# Replacements in an antibody Fv designed against a sigma factor domain

The target is an RNA polymerase sigma factor 70 region 4 type 2 domain-containing protein.

Target sequence: MLLDLLDRLPEERREAFVLTQLLGLPYTEAAALGDCPVGTVRSRVARARMTLTALIADAEEVVRPYE

Starting Fv, numbered sequentially along each chain: VH: EVQLQQSGAELVRAGSSVKMSCKASGYTFTSSIMNWVKQRPGQGLEWIGYIYPKVGYTKYNEKFKGKTTLTVDKSSSTAYMQLRSLTSEDSAVYFCARQRLTETPGKLDYWGQGTTLTVSS VL: DIQMTQTTSSLSASLGDRVTISCRASQDIDDNLNWYQQKPDGTVSLLIYYASNLKSGVPSRFSGSGSGTDYSLTISNLEQEDIATYFCQQYKKLPRTFGGGTKLEIK

In silico complex, binder last:
């Protein structure tokens, strides 16, 4: 489940991802909520996307044992 | 004029819960973050957490997780804080304070008058 | 958590004096520091943000200075209305934390 995968992220990356990607907030608002510069929000979201993409791929591999 | 009007003083028994309010006026409620701060007599201020009314997102100081629940009613421009399992350590003045979303974080530019909570055994 | 220390808990001064209130952070906070005033009736107001910026409407006799871990609030030409408790607050890192306050009294 996506919620389980989000729990594997460092808290700050999870927060930035949830605020911008799930709640749809502008990066400037997410920055204010996270007490950080906007550039930090961008890097956190980018790193969160990379990690989640890898975790989703690994989960799909487990479901397909002969692949 | 930005104003934050908080609910009146509360006297409650230990073990119970209380819910206090903070009514905002003079600005667009959903465009700012609402913070809550605790002040015990003769002690400093403690940041409890915040809520962003636009989407209901909350962030808590770990010390207050499990103790507090922050909510809003957008239609009445009112923020609420519920405290549960009250003990004498919860006796304090509680403030709501506004944080503008478009500025650097942490700046609490307008404060409510405070709500005094007294917890009796 | 970043600890904020105001070593002077109470301070007495005369009208017209220059007063300096100190605040120290347990680590570098890069000027992410605010000053608040709490009047005797309990009313809290923001005075200074980002270490040295005066909030609109605050008298110019208030000023903030410092950097890194050491910050100060200076009140020049002290007035009766300045009787209050003054708190510093950092916002470099969550949770936001406050100093213990410095109570200013007029002799």
């Amino acid at each position: 489940m996506l919620l389980d995968l989000l729990d594997r992220l460092p808290e700050e990356r999870r927060e930035a991802f949830v605020l911008t990607q799930l709640l749809g907030l502008p990066y400037t608002e997410a920055a204010a909520l996270g007490d950080c510069p906007v550039g930090t929000v961008r890097s956190r979201v980018a790193r969160a996307r990379m990690t989640l993409t890898a975790l989703i791929a690994d989960a799909e591999e487990v479901v397909r044992p002969y692949e | 004029e930005v104003q934050l009007q908080q609910s009146g003083a509360e006297l409650v028994r230990a073990g119970s819960s209380v819910k206090m309010s903070c009514k905002a006026s003079g600005y667009t409620f959903t465009s700012s973050i609402m913070n809550w701060v605790k002040q015990r007599p003769g002690q400093g201020l403690e940041w409890i957490g915040y809520i962003y009314p636009k989407v209901g997102y909350t962030k808590y100081n770990e010390k207050f997780k499990g103790k507090t629940t922050l909510t809003v009613d957008k239609s009445s421009s009112t923020a609420y804080m519920q405290l549960r399992s009250l003990t004498s350590e919860d006796s304090a003045v509680y403030f709501c304070a506004r944080q503008r979303l478009t500025e650097t974080p942490g700046k609490l530019d307008y404060w409510g008058q405070g709500t005094t909570l007294t917890v009796s055994s | 958590d970043i600890q904020m220390t105001q070593t002077t808990s109470s301070l007495s001064a005369s009208l017209g004096d220059r007063v300096t209130i100190s605040c120290r952070a347990s680590q570098d906070i890069d000027d992410n520091l605010n000053w608040y005033q709490q009047k005797p009736d309990g009313t809290v107001s923001l005075l200074i943000y980002y270490a040295s910026n005066l909030k609109s409407g605050v008298p110019s006799r208030f000023s903030g200075s410092g950097s890194g871990t050491d910050y100060s609030l200076t009140i020049s030409n002290l007035e009766q209305e300045d009787i209050a408790t003054y708190f510093c607050q950092q916002y470099k890192k969550l949770p936001r934390t406050f100093g213990g306050g410095t109570k200013l009294e007029i002799k």

All structures here are computed, and every effect on binding is a prediction drawn from them rather than a measurement.

1. What happens when heavy-chain Q99->L and L101->F are made together in CDR-H3? The pair is predicted to impair binding, so the starting design remains the incumbent. Originally, Q99 grazes target A32 and D35, while L101 rests against target E29. The mutant has no reliable pose. Losing a polar amide or adding a bulky ring could be awkward near these acidic residues, but the two effects cannot be separated.

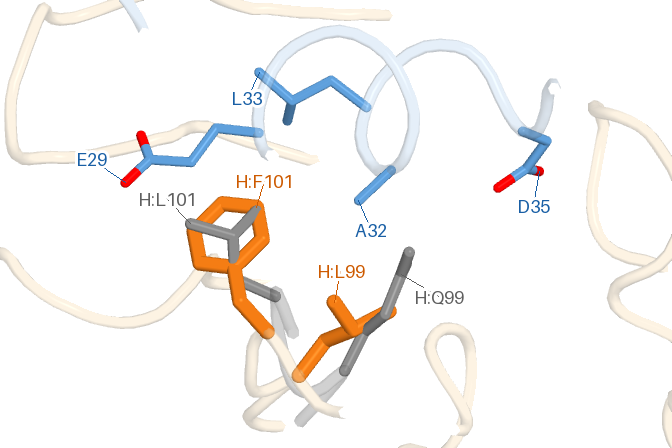
Heavy-chain Q99->L and L101->F near target E29, A32, L33 and D35, with old side chains gray, new ones orange and target residues blue. These views use one predicted model apiece and draw its polar contacts as dashes; only those that persist from model to model count as bonds in the text.

2. How does the Fv respond to heavy-chain Y52->L in CDR-H2 with light-chain K55->H in CDR-L2? Predicted binding is severely impaired. In the incumbent, Y52 lies against target L25 and L33 and hydrogen-bonds to target E29, whereas K55 has no lasting contact. The mutant cannot be placed with confidence. Loss of the tyrosine ring is the likelier cause, though it is not tested alone here.

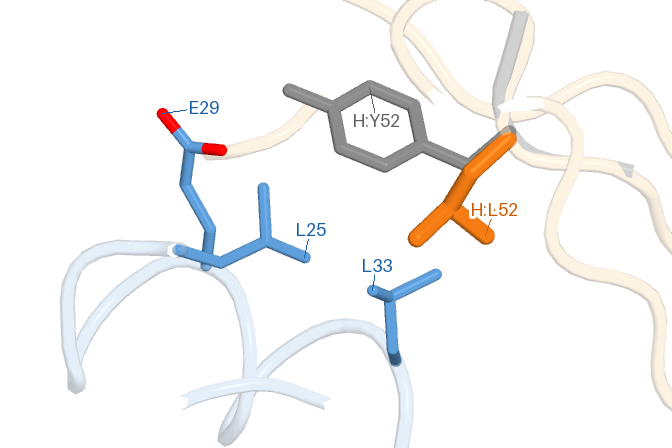
Heavy-chain Y52->L, overlaid on the earlier design's pose, with target L25, E29 and L33.

3. What comes of pairing heavy-chain L101->V with light-chain L94->M in CDR-L3? This mutant is predicted to improve binding and becomes the incumbent. V101 still touches target E29, and M94 still touches target D35. The backbone of heavy-chain G106 also gains a hydrogen bond to D35. The shorter valine or the more flexible methionine may let the loops settle closer, but neither can take the credit alone.

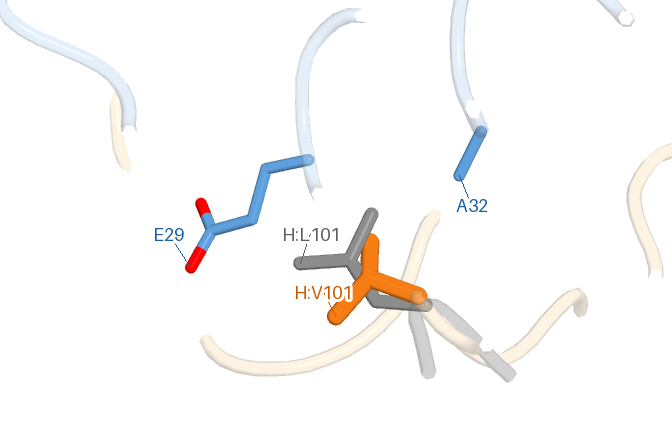
Heavy-chain L101->V beside target E29 and A32.

4. Suppose heavy-chain Y50->P in CDR-H2 is combined with heavy-chain P105->A in CDR-H3: what follows? The replacements are predicted to impair binding greatly, and no trustworthy pose emerges. Y50 normally leans on target L33 and hydrogen-bonds to its backbone, while P105 meets target A32 and D35. Proline cannot supply the tyrosine's reach or hydrogen bond, and alanine may loosen CDR-H3. Either could contribute.

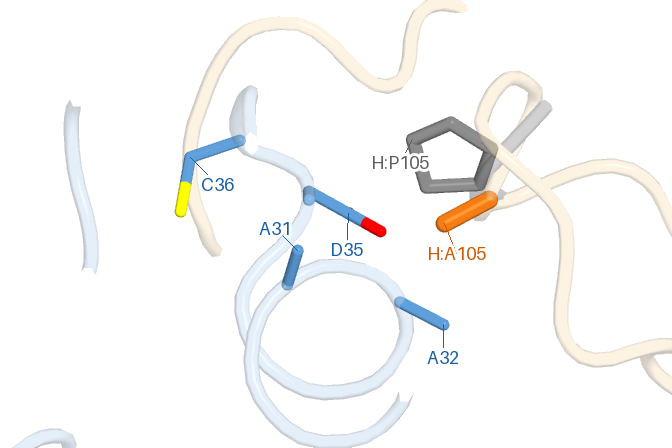
Heavy-chain P105->A, overlaid on the earlier design's pose, with target A31, A32, D35 and C36.

5. What is the effect of heavy-chain I33->L in CDR-H1 plus light-chain R96->Y in CDR-L3? Binding is predicted to be heavily impaired. The incumbent's I33 contacts target L33, and its R96 forms a salt bridge with target D35. The mutant's placement is uncertain. Removing the charge opposite D35 is a plausible cause, although the altered branching at heavy-chain position 33 may matter too.

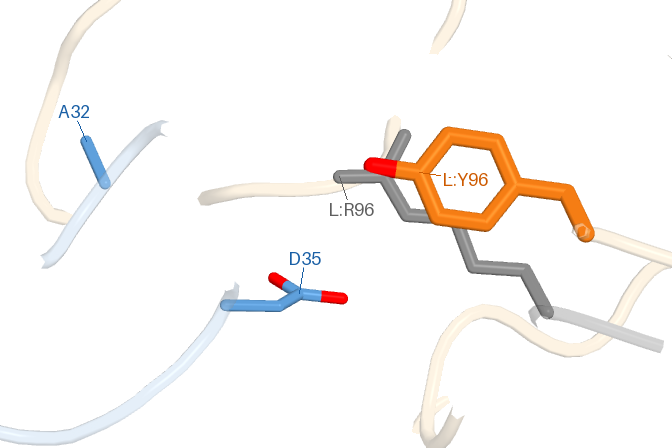
Light-chain R96->Y near target A32 and D35.

6. What does heavy-chain Y57->N, in CDR-H2, do by itself? It is predicted to impair binding sharply. Y57 spans target E15, L19 and L23 and hydrogen-bonds to E15, whereas N57 keeps only the L19 contact. Asparagine is polar, but seems too short to cover both leucines and reach the glutamate.

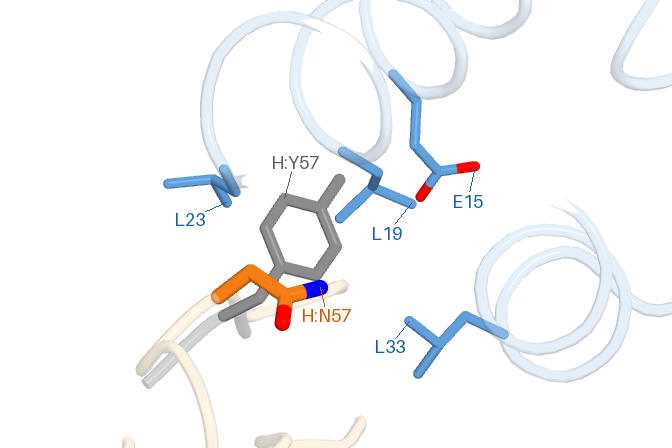
Heavy-chain Y57->N with target E15, L19, L23 and L33.

7. How does heavy-chain T102->W, in CDR-H3, fare? Impaired binding is predicted. Neither threonine nor tryptophan contacts the target consistently, so the large ring adds no steady interface. Elsewhere, heavy-chain K59 loses its salt bridge with target E11. A small shift in the pose could be responsible, but the local contacts do not show why it would occur.

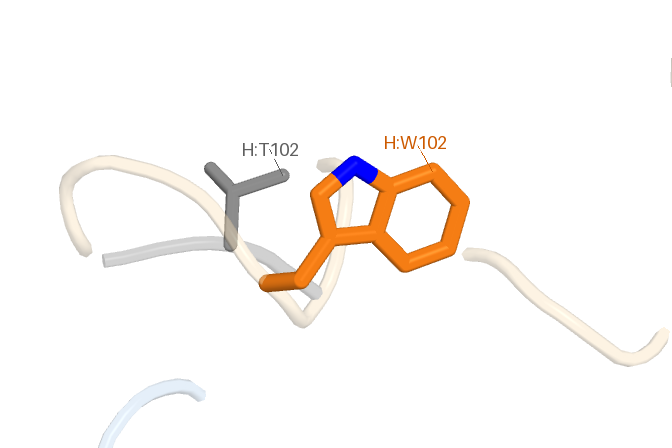
Heavy-chain T102->W, with no target residue near enough to draw.

8. What results from heavy-chain R100->P in CDR-H3 together with light-chain D31->N in CDR-L1? The prediction is improved binding, and this mutant takes over as the incumbent. Neither position has a steady target contact before or after, so contacts do not explain the gain. Proline might stiffen its loop, or removing an aspartate might suit the acidic target surface, but both ideas are conjecture.

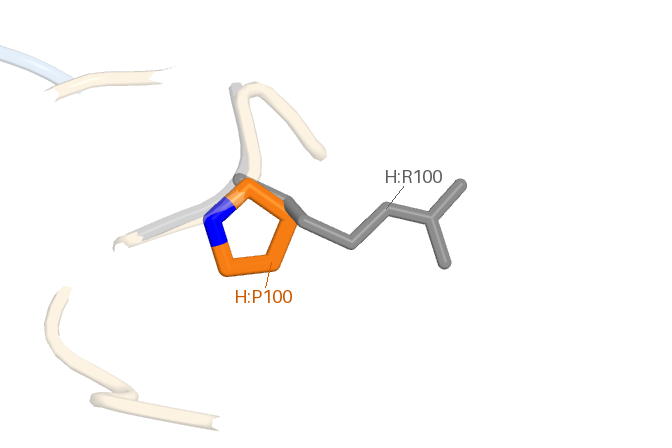
Heavy-chain R100->P, with no target residue close enough to show.

9. What if the replacement is heavy-chain Y57->G? It is predicted to impair binding drastically. Glycine has no side chain to take over the contacts with target E15, L19 and L23, and the mutant lacks a dependable pose. Together with the asparagine result, this suggests that the interface relies on the ring's breadth and reach.

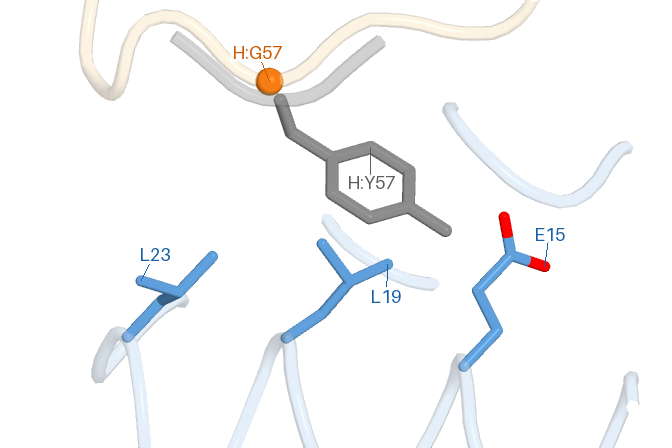
Heavy-chain Y57->G with target E15, L19 and L23.

10. How do light-chain Y91->N and R96->Y act together in CDR-L3? They are predicted to impair binding by a wide margin. N91 gives up the tyrosine's faint contact with target D35. Y96 touches and hydrogen-bonds to D35, but the salt bridge is gone, and heavy-chain P105 loses target A32. A neutral hydrogen bond may be a poor substitute for the charge pair, though both R96->Y mutants carry a second replacement.

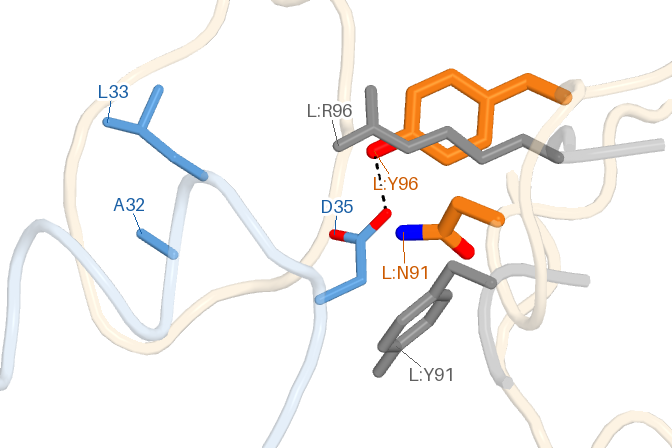
Light-chain Y91->N and R96->Y near target A32, L33 and D35.

11. What does heavy-chain V55->L change in CDR-H2? The model predicts a large impairment of binding. Leucine touches target L23 and L25 just as valine does, but nearby heavy-chain Y57 loses L23. The longer side chain may crowd a snug patch, so hydrophobic character alone does not appear to suffice.

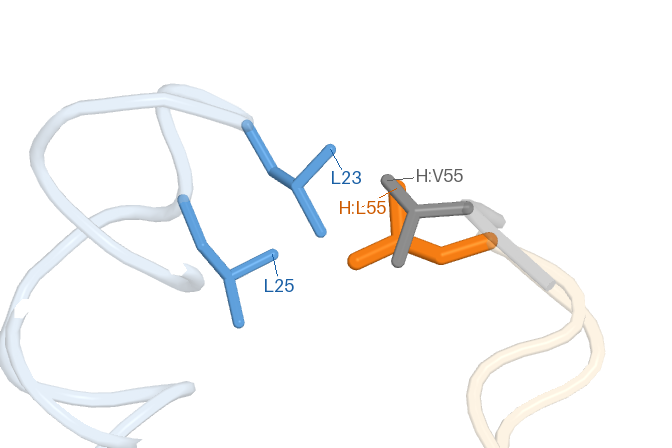
Heavy-chain V55->L against target L23 and L25.

12. Where does heavy-chain Y52->F leave the design? Predicted binding is essentially unchanged, and the incumbent stays. F52 keeps the ring's contacts with target L25, E29 and L33 but lacks the hydrogen bond to E29. On the heavy chain, Y57 gains target L33, and V101 gains target A32 as P105 loses it. The hydroxyl appears dispensable when the ring remains.

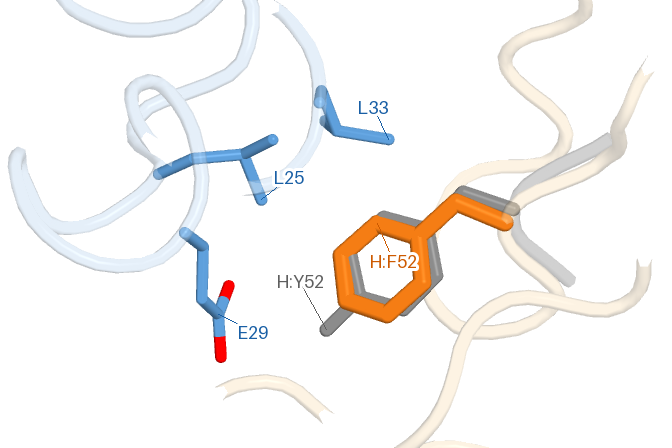
Heavy-chain Y52->F with target L25, E29 and L33.

13. What about heavy-chain Y52->N combined with light-chain Y91->R? This pair is predicted to impair binding severely. N52 retains only target L33. R91 turns a marginal contact with target D35 into a salt bridge, and heavy-chain V101 gains target A32. However, heavy-chain K54 loses target L25, and both heavy-chain P105 and light-chain M94 lose D35. The missing ring, crowding by arginine, or both may outweigh the new charge pair.

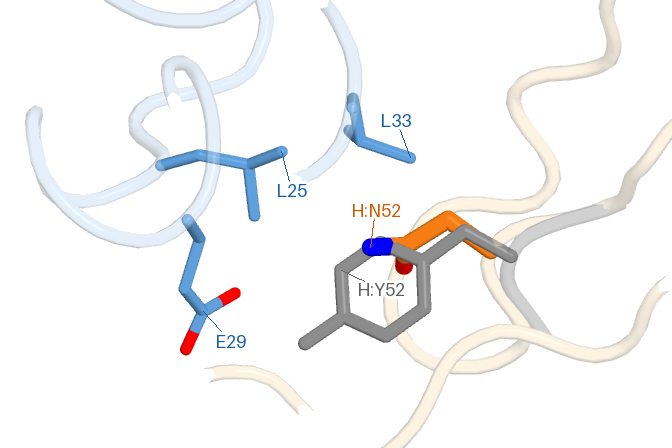
Heavy-chain Y52->N with target L25, E29 and L33.

14. What happens when heavy-chain Y52->F is joined by light-chain K92->N in CDR-L3? Binding is predicted to stay about level, so neither replacement is kept. F52 again preserves the ring contacts without the hydrogen bond, and N92 drops the lysine's glancing contact with target D35. Heavy-chain Y57 trades target L23 for L33, heavy-chain V101 gains target A32, and heavy-chain K59 no longer lies against target E15. K92 seems to contribute little.

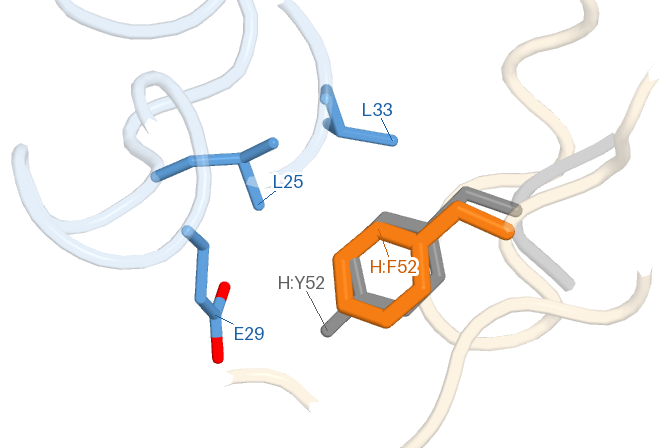
Heavy-chain Y52->F beside target L25, E29 and L33.

15. How does the design respond to heavy-chain Y50->R? The replacement is predicted to impair binding. Arginine preserves both the contact with target L33 and the hydrogen bond to its backbone, and adds a salt bridge with target D35. Heavy-chain V101 picks up target A32, but heavy-chain P105 loses it, heavy-chain K59 loses close contact with target E15, and light-chain M94 loses D35. Since light-chain R96 already pairs with D35, another arginine may disturb more than it adds.

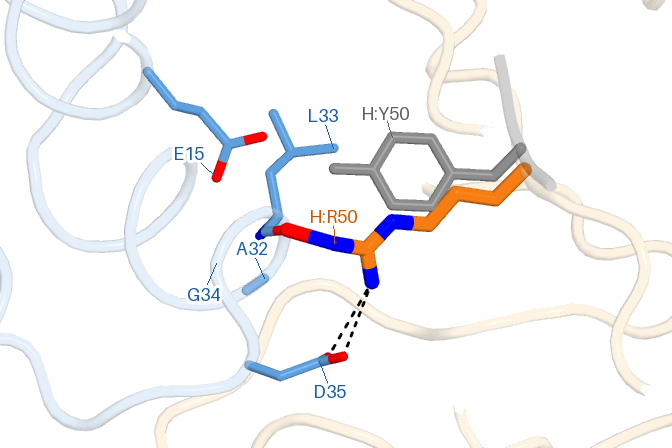
Heavy-chain Y50->R with target E15, A32, L33, G34 and D35.

16. What is the outcome of heavy-chain Y52->H? Histidine is predicted to impair binding. It keeps target L25 and L33 and the hydrogen bond to target E29, but no longer lies flush against E29. Heavy-chain V101 gains target A32, while heavy-chain K59 loses its snug contact with target E15. The comparison with phenylalanine suggests that a larger, less polar ring matters more than the hydrogen bond.

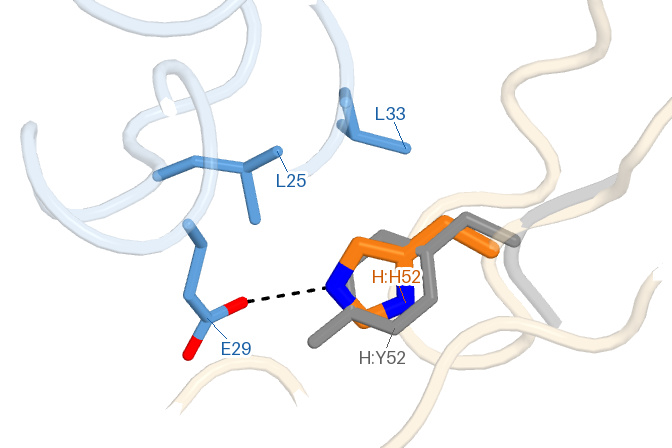
Heavy-chain Y52->H with target L25, E29 and L33.

17. What does light-chain M94->F do? It is predicted to improve binding, making this mutant the incumbent. Methionine touches target D35, whereas phenylalanine covers target G34 as well. Glycine leaves its backbone exposed, which probably suits a flat ring. The gain comes even though heavy-chain K59 fits less closely against target E15.

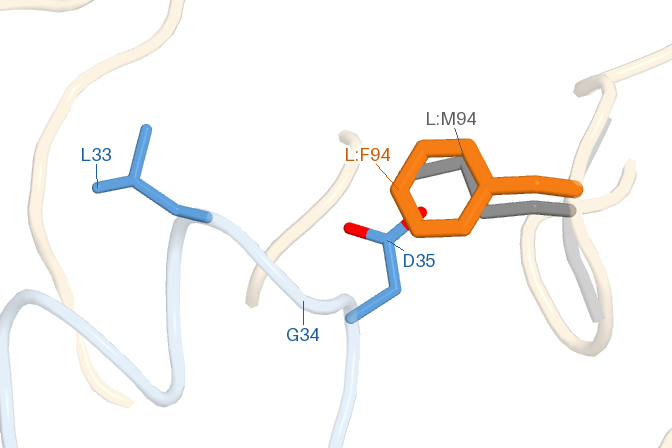
Light-chain M94->F near target L33, G34 and D35.

18. What follows from heavy-chain S32->A in CDR-H1 with heavy-chain Y52->F? No appreciable change in binding is predicted, and the incumbent stands. Heavy-chain position 32 has no steady contact either way, and F52 keeps target L25, E29 and L33 without the hydrogen bond. Elsewhere on the heavy chain, Y57 exchanges target L23 for L33, V101 takes over target A32 from P105, and K59 loses its salt bridge with target E11. These shifts appear to balance out.

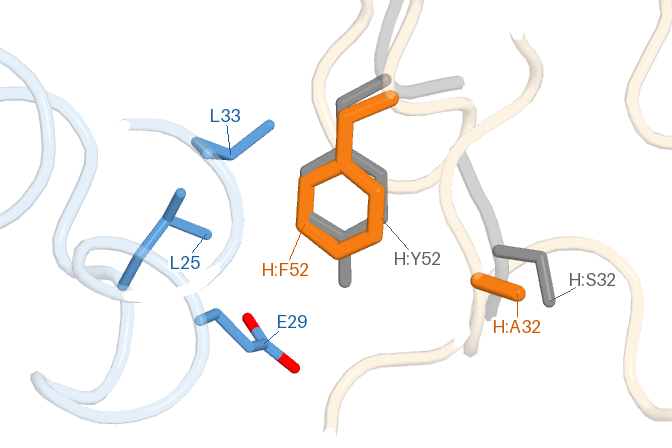
Heavy-chain S32->A and Y52->F, with target L25, E29 and L33.

The best design overall is mutant 17, which carries heavy-chain R100->P and L101->V with light-chain D31->N and L94->F, the last by way of methionine. It is predicted to improve binding greatly over the start, and its interface is modelled with confidence.

Final Fv: VH: EVQLQQSGAELVRAGSSVKMSCKASGYTFTSSIMNWVKQRPGQGLEWIGYIYPKVGYTKYNEKFKGKTTLTVDKSSSTAYMQLRSLTSEDSAVYFCARQPVTETPGKLDYWGQGTTLTVSS VL: DIQMTQTTSSLSASLGDRVTISCRASQDIDNNLNWYQQKPDGTVSLLIYYASNLKSGVPSRFSGSGSGTDYSLTISNLEQEDIATYFCQQYKKFPRTFGGGTKLEIK

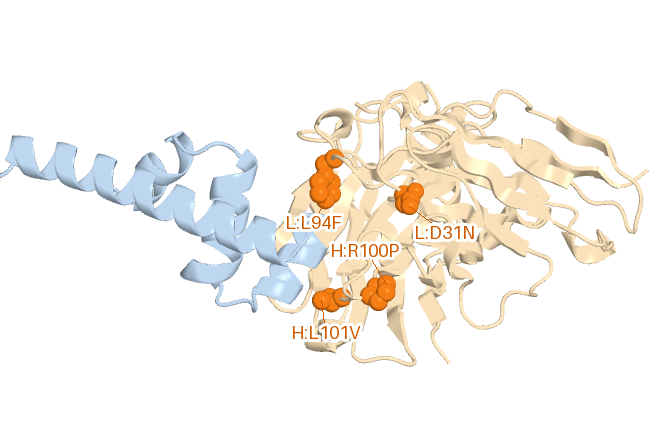
The whole final complex, with the target pale blue, the binder pale orange and side chains that differ from the start as orange spheres.

The predictions favor a binder whose CDR-H2 fits closely over target L19, L23, L25 and L33. That means tyrosine at heavy-chain 57, compact valine at 55, and tyrosine or phenylalanine at 52. Heavy-chain I33 and Y50 complete the cover of target L33, with Y50 also hydrogen-bonding to its backbone. Around this patch, heavy-chain K54 pairs with target E29, and heavy-chain K59 with target E11 and E15, although neither lysine is tested by replacement.

At target A32, G34 and D35, the predictions favor a flat aromatic ring at light-chain 94 and keeping light-chain R96 as the charged partner of D35, with light-chain Y91 alongside. In CDR-H3 of the final model, Q99 hydrogen-bonds to the backbone of target A32, P105 meets target A32 and D35, and V101 rests on target E29.

The predictions weigh against smaller side chains at heavy-chain 52 or 57, leucine at 55 and tryptophan at 102. They also give no support to adding arginines around target D35, where each new salt bridge comes at the cost of existing contacts.